How does a small helical protein grip a surface where exposed strand backbone and greasy side chains lie among charged groups? Any polar group it covers gives up water and needs a new partner, while the nonpolar patches call for a close fit. This is the problem posed by the gliding motility lipoprotein GldH from Bacteroidales.

The target sequence, which may be one domain of the protein: MKSRFYLLAATLISILAGCDTSGEDTLYSNLPDEGWAYTDTLVFTPRPGAGPLSVAVRHDASYPYSNLWLEIAVTSGGKDISADTVNLTLCDPYGRWLGKGFGGSYQIEMPVARYIAIDSLTTLRVRHIMRCDTIIGIDQVGISHRLLQ

The starting design, a minibinder of 68 residues: SELSEEEREYMRAMAEMQYELYKARGKGNKLAAINKVLNKYQDKLSDEGMGILGNAALAMKEADEAQQ

All structures and binding changes here are computed by a model that judges predicted interfaces; none is measured.

At the start, the binder's second and third helices lie against the target's stretch from Arg114 to Asp119. Each mutant is made from, and compared with, the best design so far, called the template.

What does I52A/L58F do to helix 3? Binder Ile52 only grazes target Gln149, while Leu58 rests against target Gly49, Ala117 and Asp119.

Prediction: The mutant scores far below the template, and the model cannot place it with confidence. Phenylalanine may be too bulky for the leucine's space, but the effect of trimming Ile52 cannot be separated out.

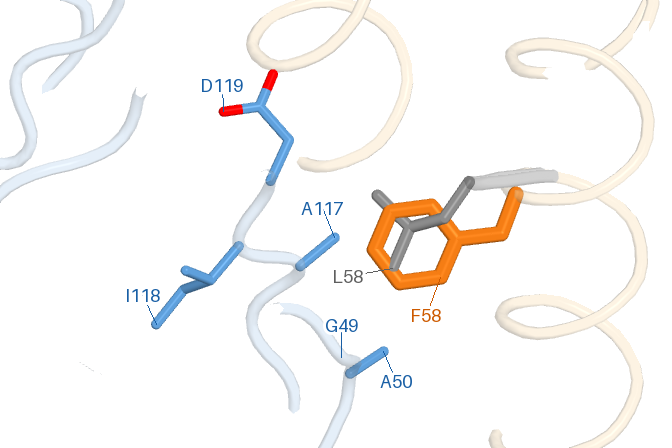
L58F beside target Gly49, Ala117 and Asp119, with the old side chain in gray, the new one in orange and the target's residues in blue. Dashes in these pictures mark polar contacts in a single prediction; the text follows the consensus of the predictions, so the two can differ.

Binder Asp47, in helix 3, hydrogen-bonds to target Tyr115. What follows when D47I makes it nonpolar?

Prediction: Modelled affinity is about the same, and the template stays. Isoleucine gives up the hydrogen bond and leans on target Leu148, so the new packing may roughly repay the loss.

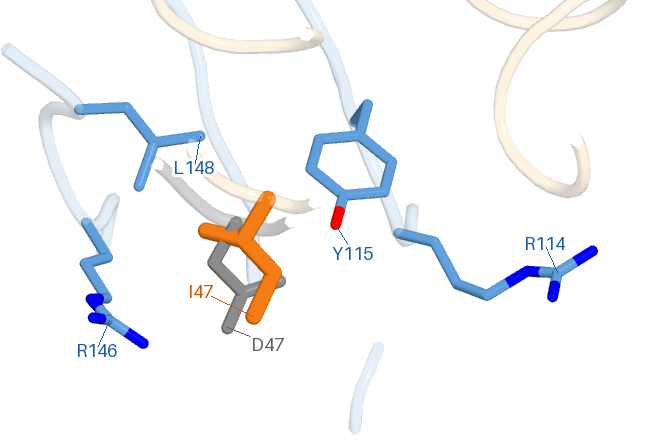
D47I with target Arg114, Tyr115, Arg146 and Leu148.

What about S4G, at a binder loop serine with no lasting target contact?

Prediction: The two designs come out about level, and serine stays. Glycine finds no steady partner either, which probably explains the indifference.

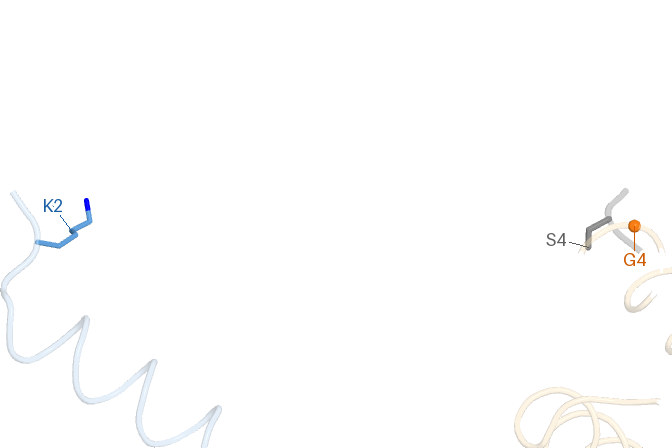
S4G with target Lys2.

Binder Asp43, in helix 2, forms a salt bridge with target Arg114, while Asp47 bonds to target Tyr115. How does D43Y/D47L fare?

Prediction: It falls far behind the template. Tyr43 lies against Arg114 with no charge to offer, Leu47 contacts target Tyr115 and Leu148, and binder Gln42 comes off Tyr115. Since a nonpolar residue at 47 is tolerated alone, the lost salt bridge is the likelier cause, though this pair does not isolate it.

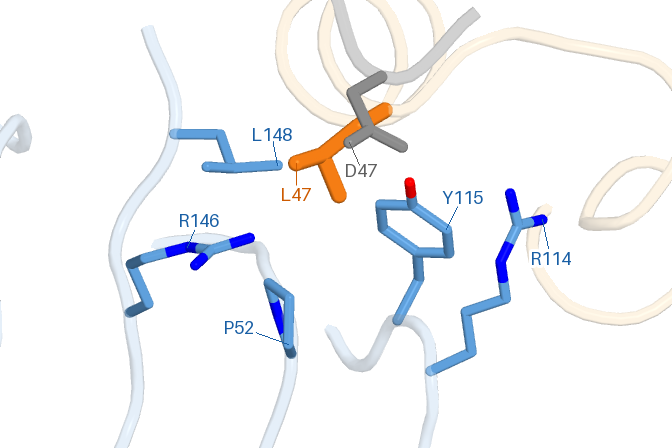
D47L among target Pro52, Arg114, Tyr115, Arg146 and Leu148.

Suppose two binder asparagines become hydrophobic, in N29W/N35M. Asn29, in a loop, touches target Ile81; Asn35, in helix 2, sits on target Ile116 and Ala117 and hydrogen-bonds to the Ala117 backbone. Which way does this go?

Prediction: The mutant is much less likely to bind, by the model. Trp29 contacts target Lys79 instead, and Met35 keeps the packing without the hydrogen bond. Covering a backbone polar group and leaving it unpaired is plausibly costly, although the tryptophan may contribute.

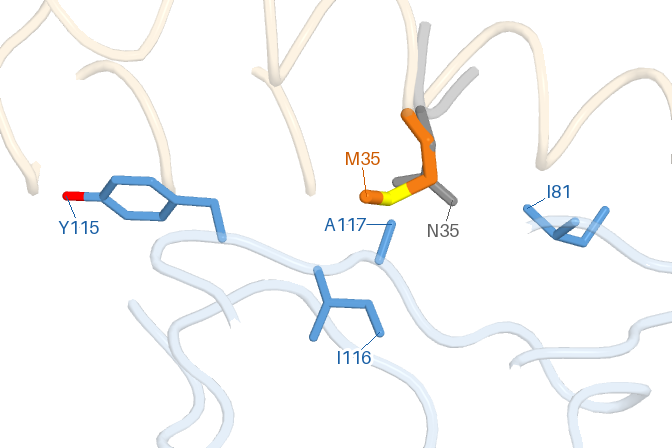
N35M with target Ile81, Tyr115, Ile116 and Ala117.

Binder Gln42, in helix 2, lies against target Tyr115, and its backbone hydrogen-bonds to target Arg114. What happens when Q42N removes one methylene?

Prediction: Computed affinity is lower. Asn42 keeps the backbone bond and adds another hydrogen bond to Arg114, but no longer reaches Tyr115. Arg114 also switches its salt bridge from binder Asp43 to Asp47. The extra bond apparently does not make up for the lost packing and the rearrangement.

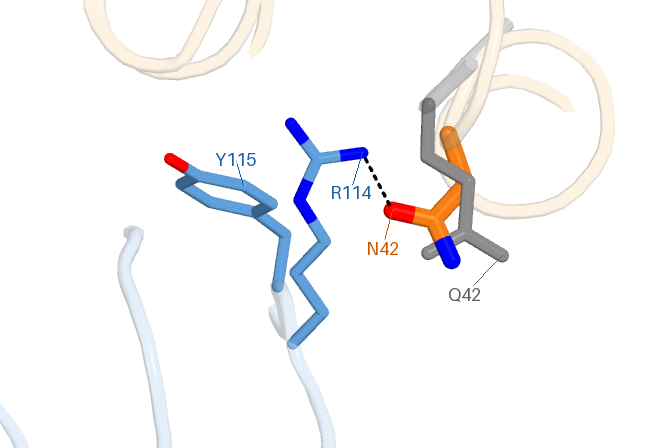
Q42N beside target Arg114 and Tyr115.

Take N35T alone. How does threonine serve where binder Asn35 touches target Ile116 and Ala117 and bonds to the latter's backbone?

Prediction: This mutant scores far below the template. Thr35 retains the hydrogen bond but loses the packing. Binder Ile34 now meets Ala117, while binder Leu58 leaves target Ala117 and Asp119. Together with the methionine mutant, this suggests that position 35 needs both the bond and the fit.

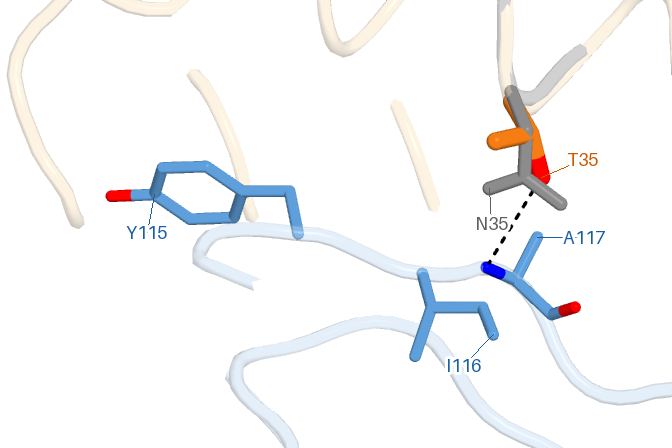
N35T with target Tyr115, Ile116 and Ala117.

What would you expect from K30R/G51I? Binder Lys30, in helix 2, has no steady partner on the target, and binder Gly51, in helix 3, just brushes target Leu148.

Prediction: The mutant comes out ahead and becomes the template, carrying both substitutions forward. Ile51 settles against target Tyr115 and Leu148, and binder Asn55 bonds to the backbone of target Ala50, though binder Asn35 loses touch with target Ile116. Arg30 makes no lasting contact. Filling a gap with a better helix former than glycine is thus the likely benefit, but neither substitution is tested alone.

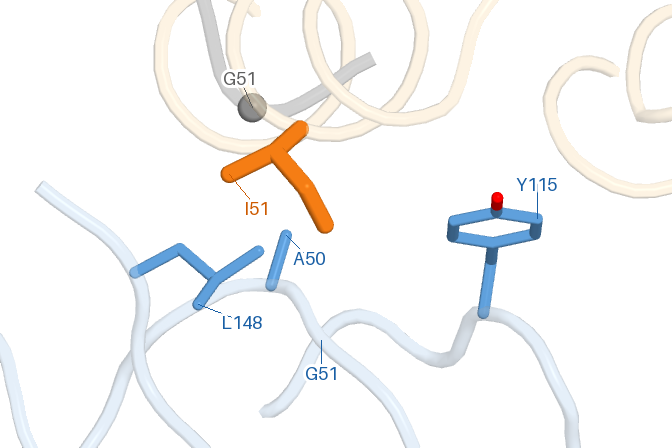
G51I with the target's Ala50, Gly51, Tyr115 and Leu148.

Binder Lys61, in helix 3, lies along target Asp119 and pairs with its charge. What does K61N do?

Prediction: Expected affinity is lower. Asn61 scarcely reaches Asp119, the binder shifts, and its Asn29 leaves target Ile81. A short, neutral amide presumably cannot replace the salt bridge.

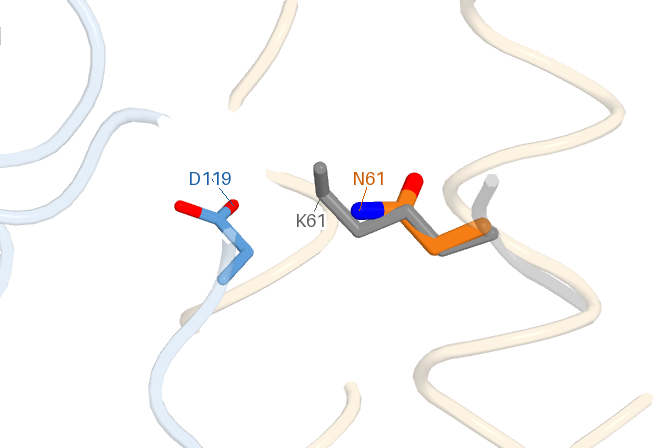
K61N beside target Asp119.

Consider N35T/N55D. Binder Asn35 touches target Ala117 and bonds to its backbone, while Asn55, in helix 3, bonds to the backbone of target Ala50. How does the pair compare?

Prediction: It comes out far behind. In a shifted pose, Thr35 keeps its hydrogen bond, but Asp55 hardly meets Ala50. Binder Ile34 gains contact with Ala117, while binder Asn29, Ile51 and Leu58 lose target Ile81, Tyr115 and Ala117, respectively. Aspartate lacks the amide's hydrogen-bond donor, which may matter, but N35T is already very costly alone.

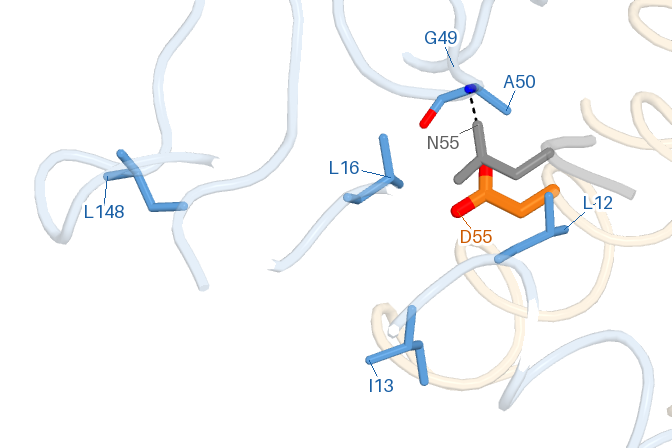
N55D with target residues including Gly49, Ala50 and Leu148.

And I34Q/D47S? Binder Ile34, in helix 2, skims target Ala117, and Asp47 still bonds to target Tyr115.

Prediction: Binding is much less likely, by the model, and no reliable pose emerges, so there are no contacts to explain the drop. Ile34 might support the binder's own fold, but either substitution could be responsible.

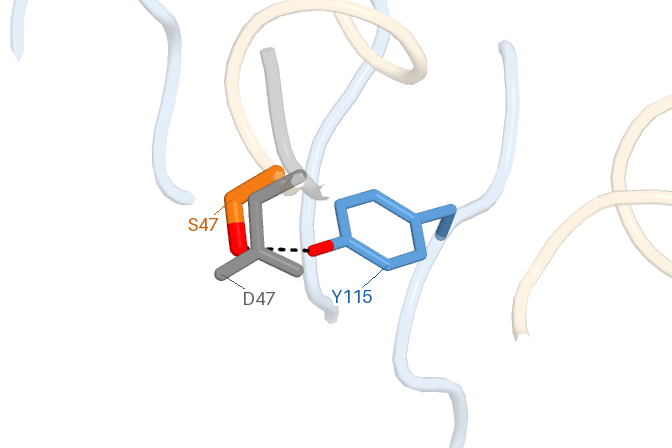
D47S with target Tyr115.

What if D47E lengthens that same binder aspartate, the hydrogen-bond partner of target Tyr115, while keeping its charge?

Prediction: Modelled affinity is higher, and this mutant is the new template. The pose shifts, Glu47 trades the hydrogen bond for packing against target Tyr115 and Leu148, and binder Lys61 loses its packing with target Asp119 but keeps the salt bridge. Since isoleucine gave packing without gain on the earlier template, the advantage may lie in combining reach with a negative charge near the target's arginines.

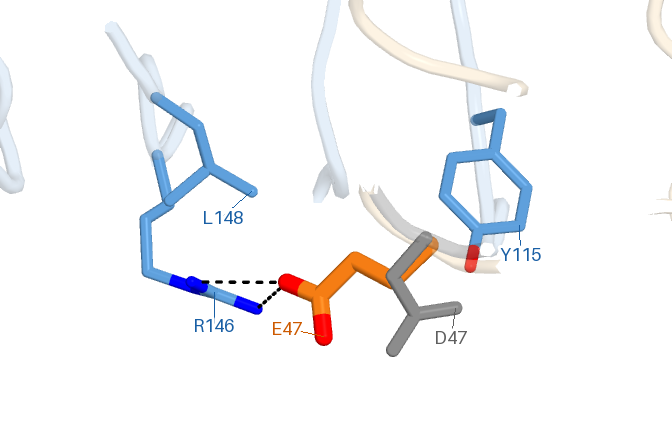
D47E with target Tyr115, Arg146 and Leu148.

Binder Asn29 touches target Ile81 from its loop. What comes of placing a charge there with N29E?

Prediction: The mutant scores about even with the template and is not kept. The pose moves and Glu29 has no steady contact, suggesting that the touch on Ile81 is worth little.

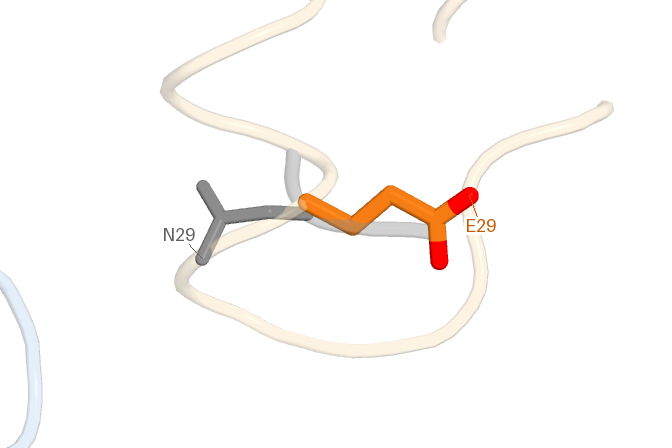
N29E, with the old binder laid onto the new pose and no target residue near enough to draw.

How about Q42N/E65P? Binder Gln42 still contacts target Tyr115 and bonds through its backbone to target Arg114; Glu65, late in helix 3, has no regular target partner.

Prediction: Computed affinity is far lower. The binder shifts, Asn42 merely rests against Arg114, and binder Asp43 loses its salt bridge. Q42N is unfavorable alone on the earlier template, and proline may add to the cost by disturbing the helix end.

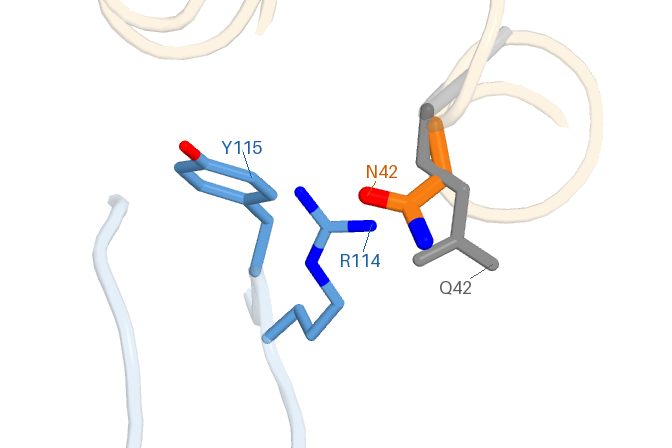
Q42N with target Arg114 and Tyr115, the old binder laid onto the new pose.

Binder Met11, in helix 1, makes no sustained contact with the target. Does M11K change anything?

Prediction: The mutant is about as likely to bind, by the model, and the template stands. Lys11 is likewise unengaged, so the position seems to lie outside the interface.

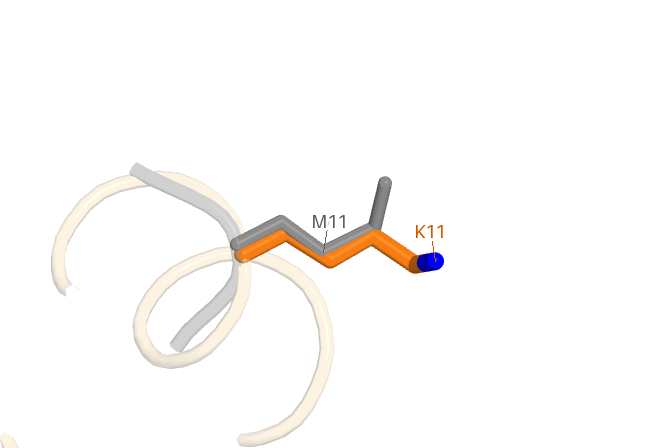
M11K, with no target residue close enough to show.

Binder Leu38, in helix 2, lightly touches target Tyr115, Ile116 and Ala117. What does its isomer do in L38I?

Prediction: It scores below the template. Yet Ile38 sits against Tyr115 and Ala117 in a shifted pose, and binder Lys61 regains its packing with target Asp119. These contacts do not explain the loss; perhaps branching next to the backbone suits this helix less well.

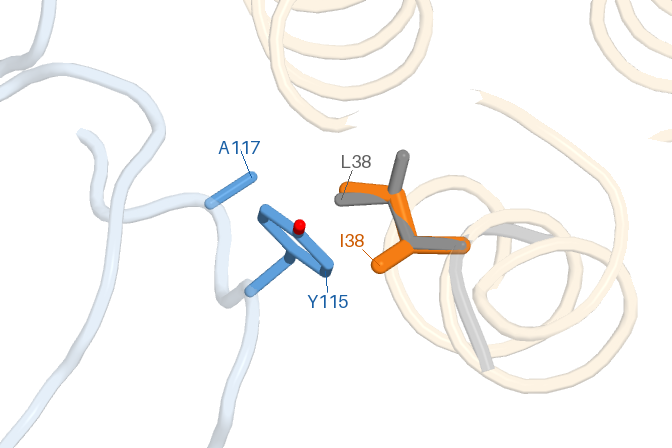
L38I with target Tyr115 and Ala117, the old binder superimposed on the new pose.

Early in helix 2, binder Leu31 covers target Ala117 and Asp119. What is the effect of L31E?

Prediction: The mutant lands far behind, with no pose the model trusts. A likely reason is that glutamate removes nonpolar packing and also brings a negative charge close to Asp119.

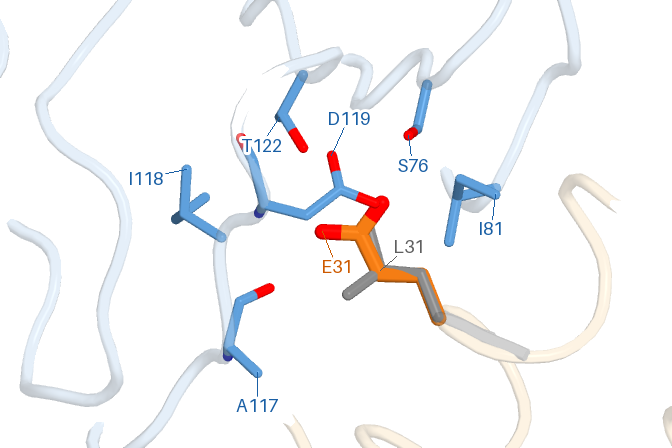
L31E laid onto the earlier design's pose, with target residues including Ile81, Ala117, Ile118 and Asp119.

Binder Ile51 contacts target Tyr115 and Leu148, and Lys61 pairs with target Asp119. Where does I51T/K61E leave the design?

Prediction: Expected affinity is much lower. The pose shifts, Thr51 touches target Leu148 and Gln149 but not Tyr115, and Glu61 sits against the like-charged Asp119. Repulsion and reduced hydrophobic contact probably both count, in unknown shares.

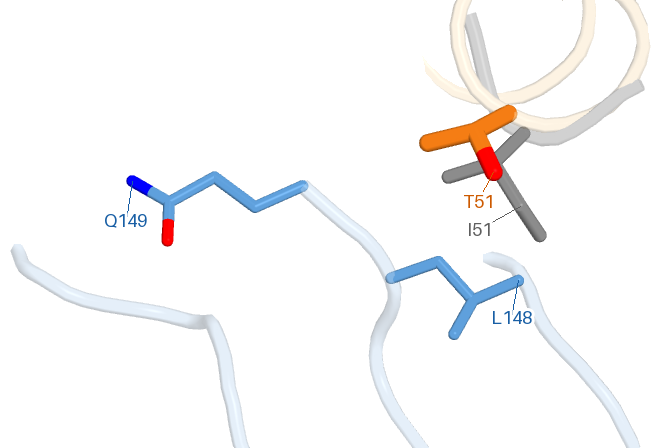
I51T with target Leu148 and Gln149, the old binder overlaid on the new pose.

Binder Met50, in helix 3, leans on target Tyr115. What happens when M50A cuts it back to a methyl group?

Prediction: The mutant scores above the template and replaces it. The alanine still touches Tyr115. Binder Glu47 leaves target Leu148 and gains a hydrogen bond from its backbone to Tyr115, while binder Ile51 now reaches the target's Ala50. The smaller side chain may let helix 3 seat more snugly.

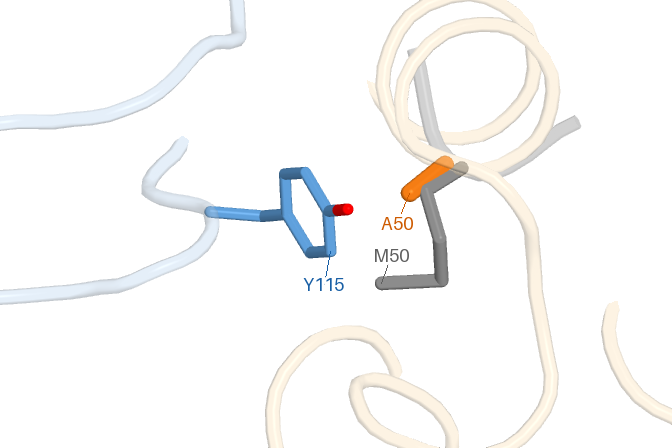
M50A beside target Tyr115.

The best design overall is therefore K30R/D47E/M50A/G51I, which comes out far ahead of the start in the prediction and has a confidently modelled interface.

Its sequence: SELSEEEREYMRAMAEMQYELYKARGKGNRLAAINKVLNKYQDKLSEEGAIILGNAALAMKEADEAQQ

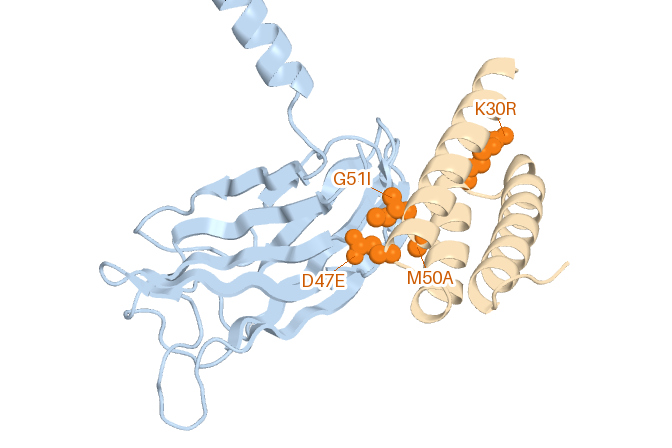
The whole final complex, with the target in pale blue, the binder in pale orange and the side chains that differ from the start as orange spheres.

So what does this target want from a binder? On helix 2, the predictions favor leucines at 31 and 38 around target Ala117, and an asparagine at 35 that both packs there and bonds to the backbone. They favor a glutamine at 42, long enough to reach target Tyr115, and an acid at 43 facing target Arg114.

On helix 3, they favor glutamate at 47, which in the final complex pairs with target Arg146, and a small residue at 50 against Tyr115. A hydrophobic side chain at 51 appears to suit target Ala50, Gly51 and Leu148. Binder Asn55 supplies a bond to the target backbone, Leu58 covers target Gly49 and Ala117 through Asp119, and a long, positive side chain at 61 pairs with Asp119.

Binder positions 4, 11 and 29 tolerate the single substitutions tried. The predictions argue against acids facing target Asp119, against shortening binder Gln42, and against threonine at 35 or isoleucine at 38. Aromatic residues at 43 and 58 and proline at 65 also look risky, although each is seen only alongside another substitution.